# Mutating an antibody Fv against the BAG1 ubiquitin-like domain

The target is the ubiquitin-like domain of Arabidopsis thaliana BAG family molecular chaperone regulator 1.

Target sequence: PMIRVRIKYGAVYHEINISPQASFGELKKMLTGPTGIHHQDQKLMYKDKERDSKAFLDVSGVKDKSKMVLIEDPLSQ

Starting Fv, numbered sequentially along each chain: VH: EVQLVESGGGLVQPGGSLRLSCAASGFTFSEDGMNWVRQAPGKGLEWVSWISGSGDQIYYADSVKGRFTISRDNAKNSLSLQMNSLRDEDTAVYYCARMLVERHRSGMDVWGQGTTVTVSS VL: DIQMTQSPSSVSASVGDRVTITCRASQGILKQLAWYQQKPGKAPKFLIYAASNLASGVPSRFSGSGSGTDFTLTISSLQPEDFATYYCLQRMPRPYTFGGGTKVEIK

A model of the two together, with the target as the first chain:
Amino acid sequence: PMIRVRIKYGAVYHEINISPQASFGELKKMLTGPTGIHHQDQKLMYKDKERDSKAFLDVSGVKDKSKMVLIEDPLSQ
Amino acid sequence: EVQLVESGGGLVQPGGSLRLSCAASGFTFSEDGMNWVRQAPGKGLEWVSWISGSGDQIYYADSVKGRFTISRDNAKNSLSLQMNSLRDEDTAVYYCARMLVERHRSGMDVWGQGTTVTVSS
Amino acid sequence: DIQMTQSPSSVSASVGDRVTITCRASQGILKQLAWYQQKPGKAPKFLIYAASNLASGVPSRFSGSGSGTDFTLTISSLQPEDFATYYCLQRMPRPYTFGGGTKVEIK
Repeated sequence: PMIRVRIKYGAVYHEINISPQASFGELKKMLTGPTGIHHQDQKLMYKDKERDSKAFLDVSGVKDKSKMVLIEDPLSQ
Repeated sequence: EVQLVESGGGLVQPGGSLRLSCAASGFTFSEDGMNWVRQAPGKGLEWVSWISGSGDQIYYADSVKGRFTISRDNAKNSLSLQMNSLRDEDTAVYYCARMLVERHRSGMDVWGQGTTVTVSS
Repeated sequence: DIQMTQSPSSVSASVGDRVTITCRASQGILKQLAWYQQKPGKAPKFLIYAASNLASGVPSRFSGSGSGTDFTLTISSLQPEDFATYYCLQRMPRPYTFGGGTKVEIK
């Protein structure tokens, strides 16, 4: 079943429903619409660690209601 | 050439319904999110709705939630806005606009010329 | 919802003048602000993204600045084709909200 993850981007939170078996890359693609940031320009920080797009949410310890921080790549213009 | 062409505007009574269409050409329609934006006579711009390229994410302005339905048909390169329970404050020119999201750049970069909806008794 | 307060609502100016338009967001939006130009009877035209970057084909006399809550569009030397209404748009949270517009008129 799906889990709810909360993504902080600046002062704004986005809630995304996603399979815990998905990758951070898939989560970044789901964030593109709400944030307007291309998935390749996204950095996701979970428990103060940048997560690789190929890593899986469940293996990384992401659970229902987990919180992450989205940072736009500083090279994004 | 990238083009968006709206159609389906007209005169309708309060409580009525109308379906707007937006025909897209010159780009891979299914890859880009799309917006509807409206402008009442003599007024500023108001965002109405957005739909993702695949159609799986949809958002509405509070003023239209429950009354308007955005949809797309990627096989036909067509965006639609079904408008029900129309009110006089829905009177506006309605634009469709592509939401471009590229590396280091995003925005509503291509707009149609608009279609006019008039809600009056 | 984020309110965008745009000022002035109109400005009368002559060709060659420097024109400055401001937008203030009711809460911080980083640099997630765009500017659009609209002429009567026409669709808006994409002018500036991410507060300060010019869209394709936009003349260098246009510039944008700001981050957080306070943003500025500047036209360094106004040209006849620049008489139009200008809108800011915040794109950080939904719903996206436009400023009220600034009409730049010939003096």

Every structure and binding outcome here is computed, not measured.

## Step 1: VH H104F + VL M92N

VH H104 hydrogen-bonds to target D41 through its own backbone and also bonds to the backbone of S76. VL M92 lies against target Y9, G10 and V12. If you apply both mutations, predicted binding goes down, so the starting Fv remains the reference.

The mutant has no reliable modelled placement. Losing a polar ring at one site or a hydrophobic contact at the other could be responsible.

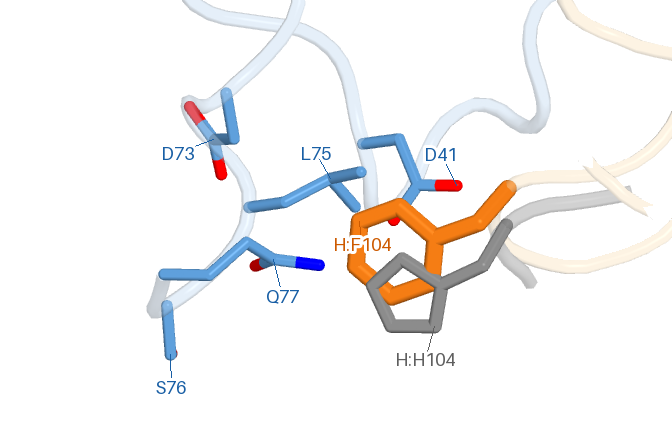
VH H104F, with the old side chain gray, the new one orange, and target residues including D41, L75 and S76 blue. Each close-up shows one of several predicted models, with close polar atoms joined by dashes; the text counts only contacts that most of the models share.

## Step 2: VH E102Q + VH S106Q

VH E102 grazes target H38 and D41, while VH S106 hydrogen-bonds to the target G36 backbone. Here's the takeaway: predicted binding deteriorates slightly, and the reference stays.

VH Q102 remains peripheral, and VH Q106 keeps the bond while adding packing against G36. Backbone bonds to target P74 and P34 appear elsewhere, so the contacts don't explain the dip.

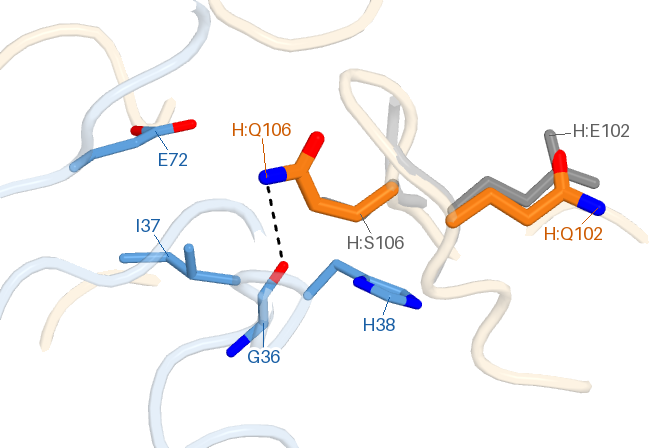
VH S106Q and VH E102Q with target G36, I37, H38 and E72.

## Step 3: VH W50N + VH H104Y

VH W50 rests on target G33, and VH H104 bonds to target D41 and S76. Note on this pair: it greatly weakens predicted affinity and is dropped.

No dependable complex emerges. Glycine leaves a helix surface open for a broad ring to cover, which asparagine probably cannot do. The bulkier tyrosine may share the blame.

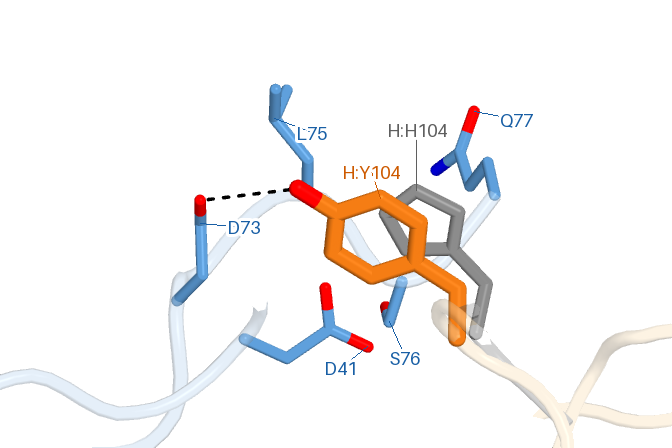
VH H104Y with target D41, D73, L75, S76 and Q77.

## Step 4: VH H104G

This removes the side chain that touches target S76 and bonds to its backbone. If you make the mutation, predicted binding stays about flat, and the reference keeps histidine.

VH G104 preserves the backbone bond to target D41, while VH R103 adds a bond to target Q40 and contact with L75. The ring seems dispensable, perhaps because the main chain and its neighbour do enough.

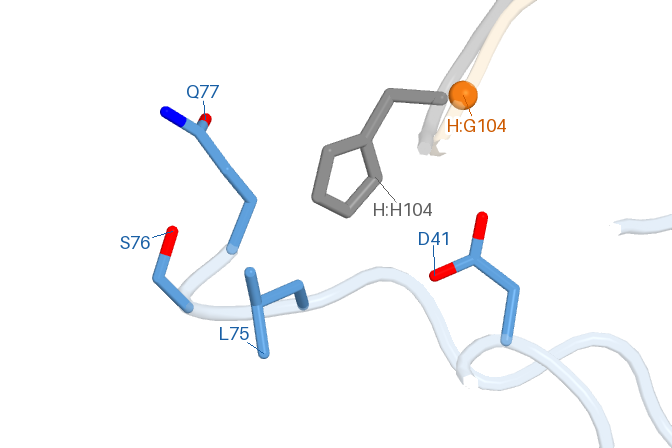
VH H104G beside target D41, L75, S76 and Q77.

## Step 5: VL P93M

VL P93 sits against V12 on a target strand. The takeaway: predicted binding holds steady, and the mutation isn't kept.

Methionine touches the same valine, so its extra length apparently buys little. Elsewhere, a new bond to the target P74 backbone comes with lost packing at T32 and G10.

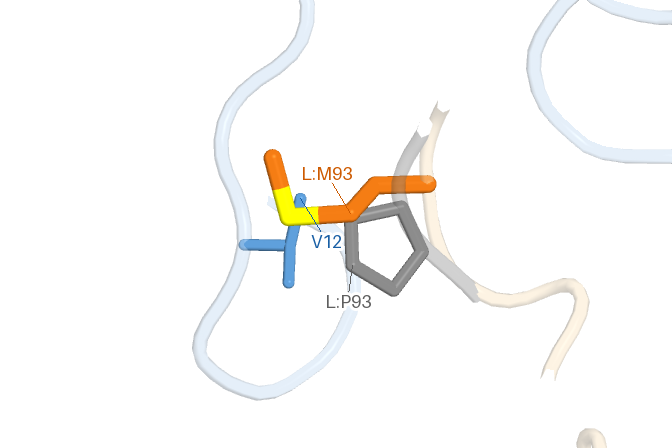
VL P93M next to target V12.

## Step 6: VL M92L

VL M92 covers target Y9, G10 and V12. Note that leucine leaves predicted affinity essentially as is, so the reference is unchanged.

VL L92 retains Y9 and V12 but loses G10, while VH H104 engages target D41 more closely. Either hydrophobic side chain seems adequate in this background.

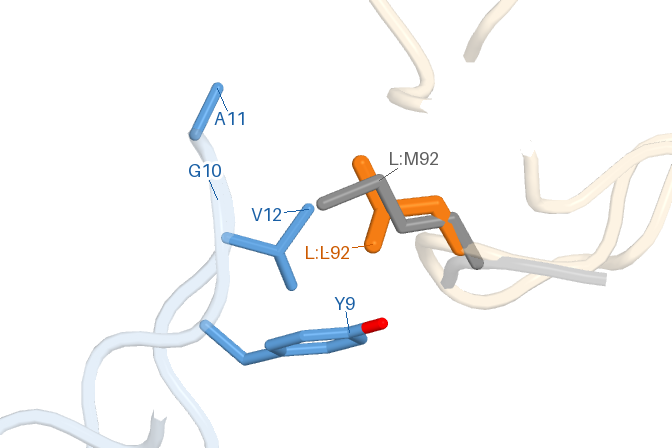
VL M92L with target Y9, G10, A11 and V12.

## Step 7: VL Q32R

VL Q32 leans on target Y9 and hydrogen-bonds to it. If arginine goes in, predicted binding stays roughly flat, and glutamine is retained.

VL R32 keeps those interactions, reaches target I37, bonds to the T35 backbone and forms a salt bridge with E72. However, VL M92 and VL P93 both lose target V12, which may cancel the gain.

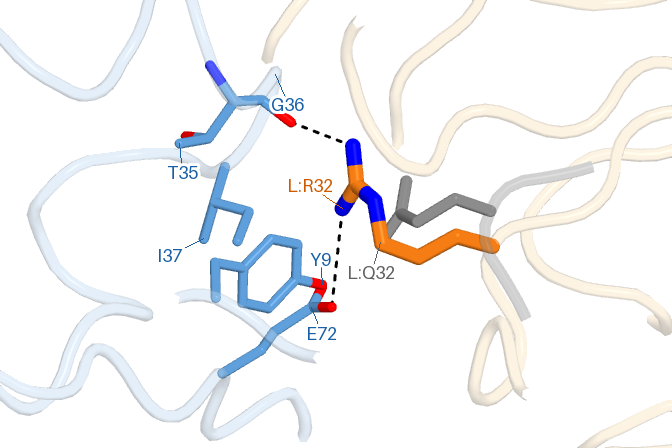
VL Q32R among target Y9, T35, I37 and E72.

## Step 8: VH E102D + VL P93G

VH E102 only brushes target H38 and D41, and VL P93 contacts target V12. Here's the takeaway: predicted binding improves, making this the new reference.

VH D102 is still peripheral, and VL G93 hardly reaches V12. The gains lie elsewhere: VH Q57 meets target P34, VH R103 bonds to target Q40, and VH H104 adds a side-chain bond to target D41. A shorter acid or a more flexible CDR-L3 may let the loops settle, but neither mutation is isolated.

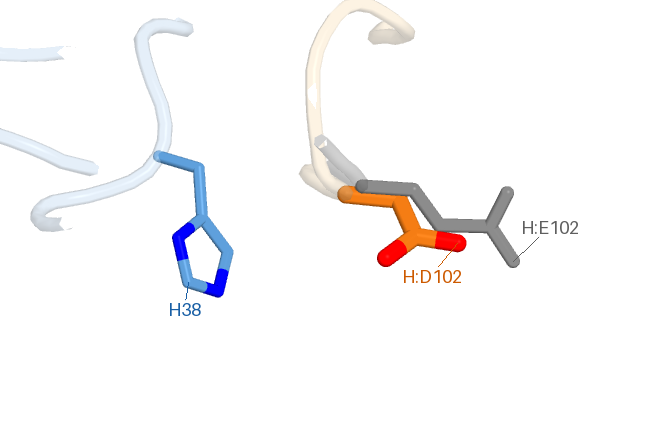
VH E102D near target H38.

## Step 9: VH H104Y

In this reference, VH H104 bonds to target D41 through backbone and side chain, and nestles against D41, P74 and L75. Note on tyrosine here: it weakens predicted affinity and is discarded.

VH Y104 makes no lasting target contact, and VH R103 loses its bond to target Q40. New VL contacts with target Q77 apparently don't compensate. Since glycine was tolerated earlier, excess bulk is a likelier cause than the missing histidine.

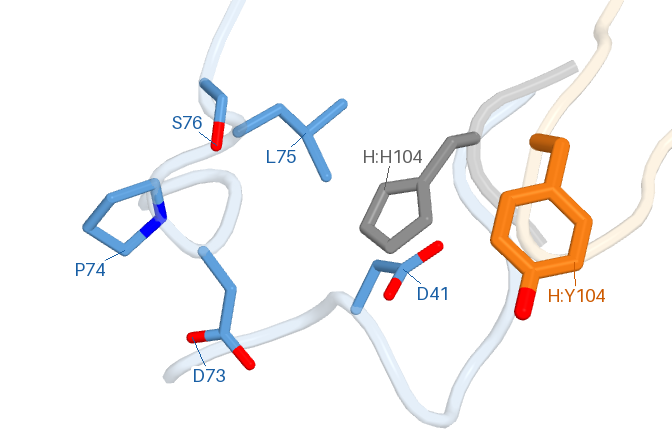
VH H104Y with target D41, P74, L75 and S76.

## Step 10: VH V101N + VH R103T

VH V101 fits against target T32, G36, I37 and H38. VH R103 lies along target H38, hydrogen-bonds to Q40 and forms a salt bridge with D41. If both are mutated, predicted binding drops sharply, so the reference stands.

The complex can't be modelled with confidence. Putting an amide into a nonpolar contact and removing the charge that pairs with D41 are both plausibly costly, though their shares are unknown.

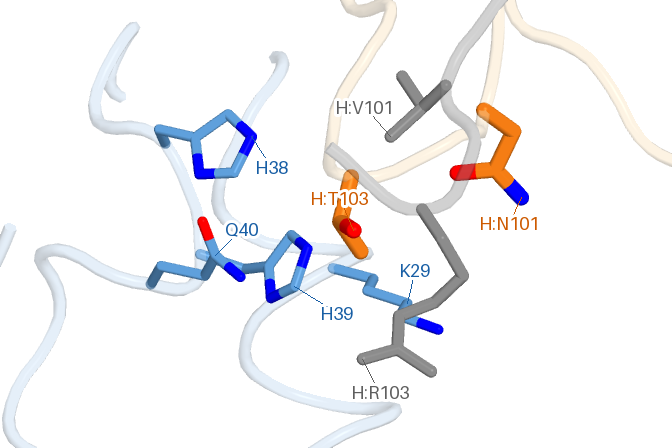
VH R103T and VH V101N, with the old binder laid onto the new pose, near target K29, H38, H39 and Q40.

## Step 11: VL Q32K + VL R94F

VL Q32 touches and bonds to target Y9. VL R94, initially bonded to the target backbone at G33 and P34, now has no stable partner there. The takeaway: predicted binding improves, and both mutations join the reference.

VL K32 stays against Y9 but bonds to the target T35 backbone instead. VL F94 covers target G33 and P34, and VL Y96 gains a bond to the G33 backbone. An aromatic ring plausibly suits this glycine-proline surface better than an idle arginine, although lysine may contribute too.

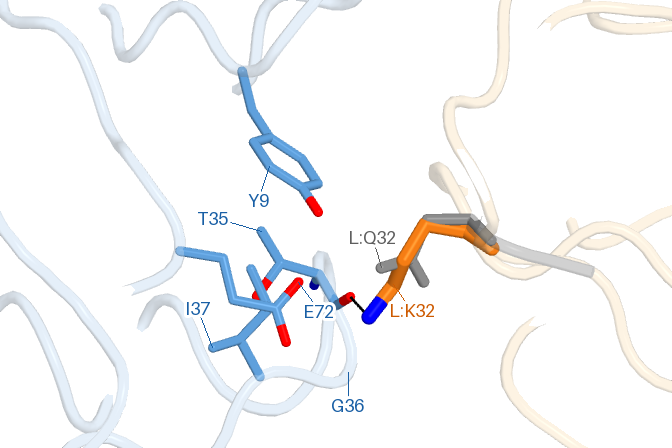
VL Q32K among target Y9, T35, I37 and E72.

## Step 12: VH Y59M

VH Y59 rests against target P34. Note that methionine leaves predicted affinity about where it was, and it isn't carried forward.

VH M59 has no persistent contact, but VH W50 picks up P34, possibly covering for it. CDR-H3 loses some packing while VL gains contacts.

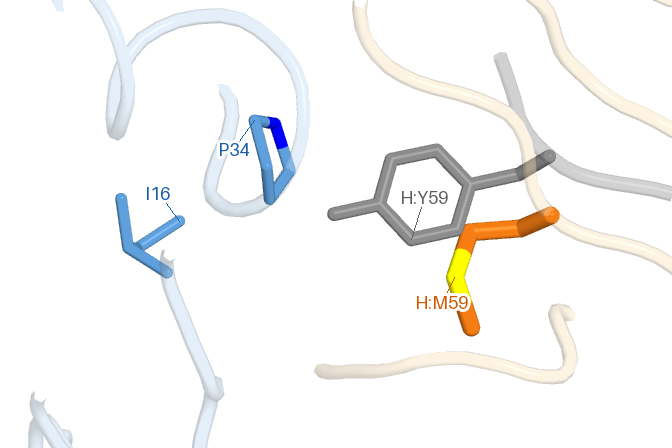
VH Y59M with target I16 and P34.

## Step 13: VH Q57M + VH H104G

VH Q57 touches target M30 and bonds to its backbone. VH H104 bonds to target D41 and S76 and contacts Q77. If you apply this pair, predicted binding stays about level, and the reference holds.

VH M57 gives up the hydrogen bond and spans target M30 and P34, while VH G104 again keeps the backbone bond to D41. New packing may offset the lost polar contacts.

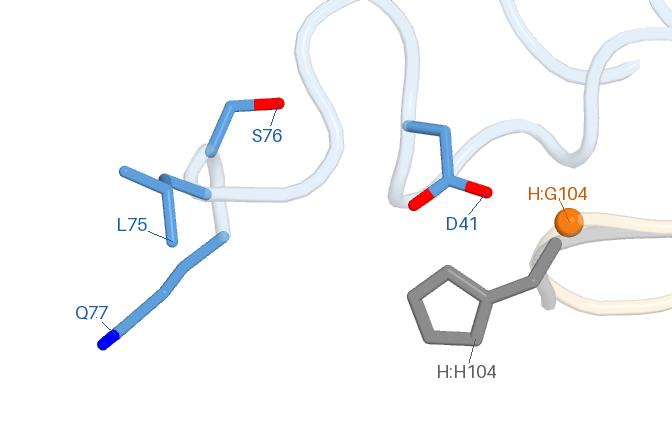
VH H104G alongside target D41, L75, S76 and Q77.

## Step 14: VL M92L

VL M92 now touches just target Y9 and V12. Here's the takeaway for leucine: predicted binding improves, and this becomes the reference.

VL L92 keeps both, adds target A11 and uses its backbone to bond to target H14. VL L30 also gains contact with target G10. The same mutation was neutral in step 6, so context matters. Perhaps the new neighbours, VL G93 and VL F94, let the loop sit closer to the target's strands.

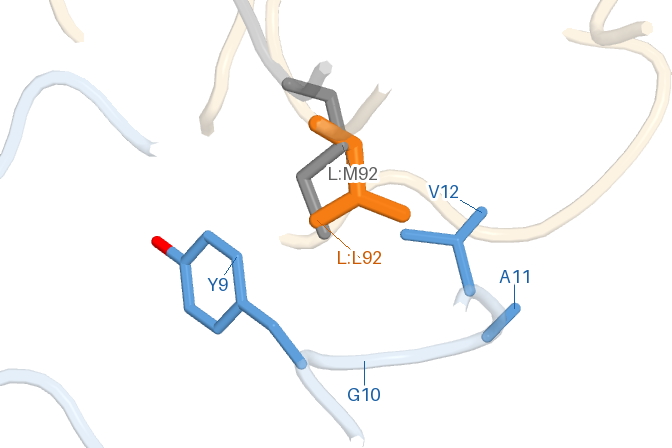
VL M92L against target Y9, G10, A11 and V12.

## Step 15: VH Q57M + VL L92M

VH Q57 bonds to the target M30 backbone, while VL L92 contacts target Y9, A11, V12 and H14. Note on this combination: it weakens predicted affinity and isn't adopted.

VH M57 again trades its bond for contact with target P34, and VL M92 loses A11 and H14. A new salt bridge between VL K32 and target E72 doesn't rescue it. Step 14 points to the loss of leucine as a cause, though VH Q57M may add to it.

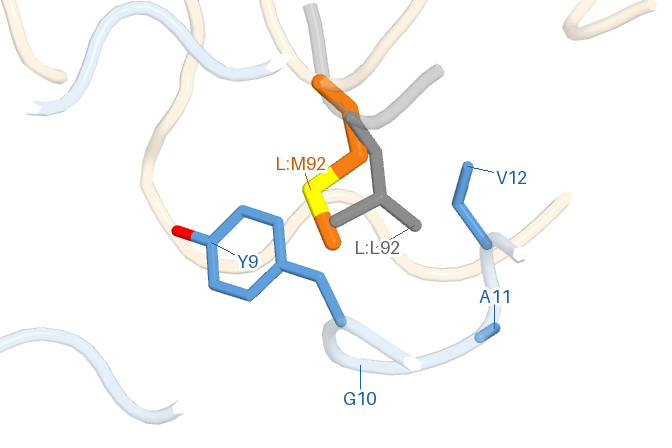
VL L92M with target Y9, G10, A11 and V12.

## What this target wants from a binder

The best design comes from step 14 and carries VH E102D + VL Q32K + VL M92L + VL P93G + VL R94F. It is predicted to bind far better than the start, with moderate confidence in the modelled interface.

Final sequence: VH: EVQLVESGGGLVQPGGSLRLSCAASGFTFSEDGMNWVRQAPGKGLEWVSWISGSGDQIYYADSVKGRFTISRDNAKNSLSLQMNSLRDEDTAVYYCARMLVDRHRSGMDVWGQGTTVTVSS VL: DIQMTQSPSSVSASVGDRVTITCRASQGILKKLAWYQQKPGKAPKFLIYAASNLASGVPSRFSGSGSGTDFTLTISSLQPEDFATYYCLQRLGFPYTFGGGTKVEIK

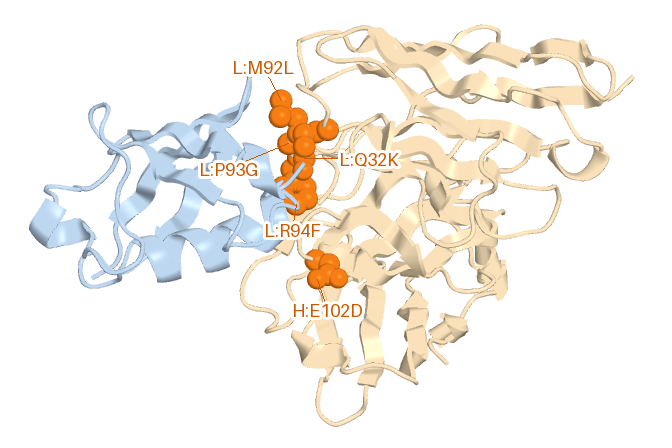
The whole final complex, with the target pale blue, the binder pale orange and the mutated side chains as orange spheres.

On VH, the predictions favor keeping a compact hydrophobe at 101 against target T32 and G36 to H38, and arginine at 103 for target Q40 and D41, though these were only changed together. VH 104 works as histidine or glycine, both preserving the backbone bond to target D41. VH W50 covers target G33, while polar VH Q57 and VH S106 bond to target backbone.

On VL, they favor leucine at 92 against target Y9, A11 and V12, in a loop with glycine at 93 and phenylalanine at 94 over target P34. Lysine at VL 32 reaches target Y9 and T35. Those last three residues, like aspartate at VH 102, are supported only as members of pairs.

The predictions argue against tyrosine, and possibly phenylalanine, at VH 104, and against small polar replacements at VH 50, 101 and 103 or VL 92, each tested only alongside another mutation. They also give little reason to chase a salt bridge to target E72 at the expense of nearby hydrophobic packing.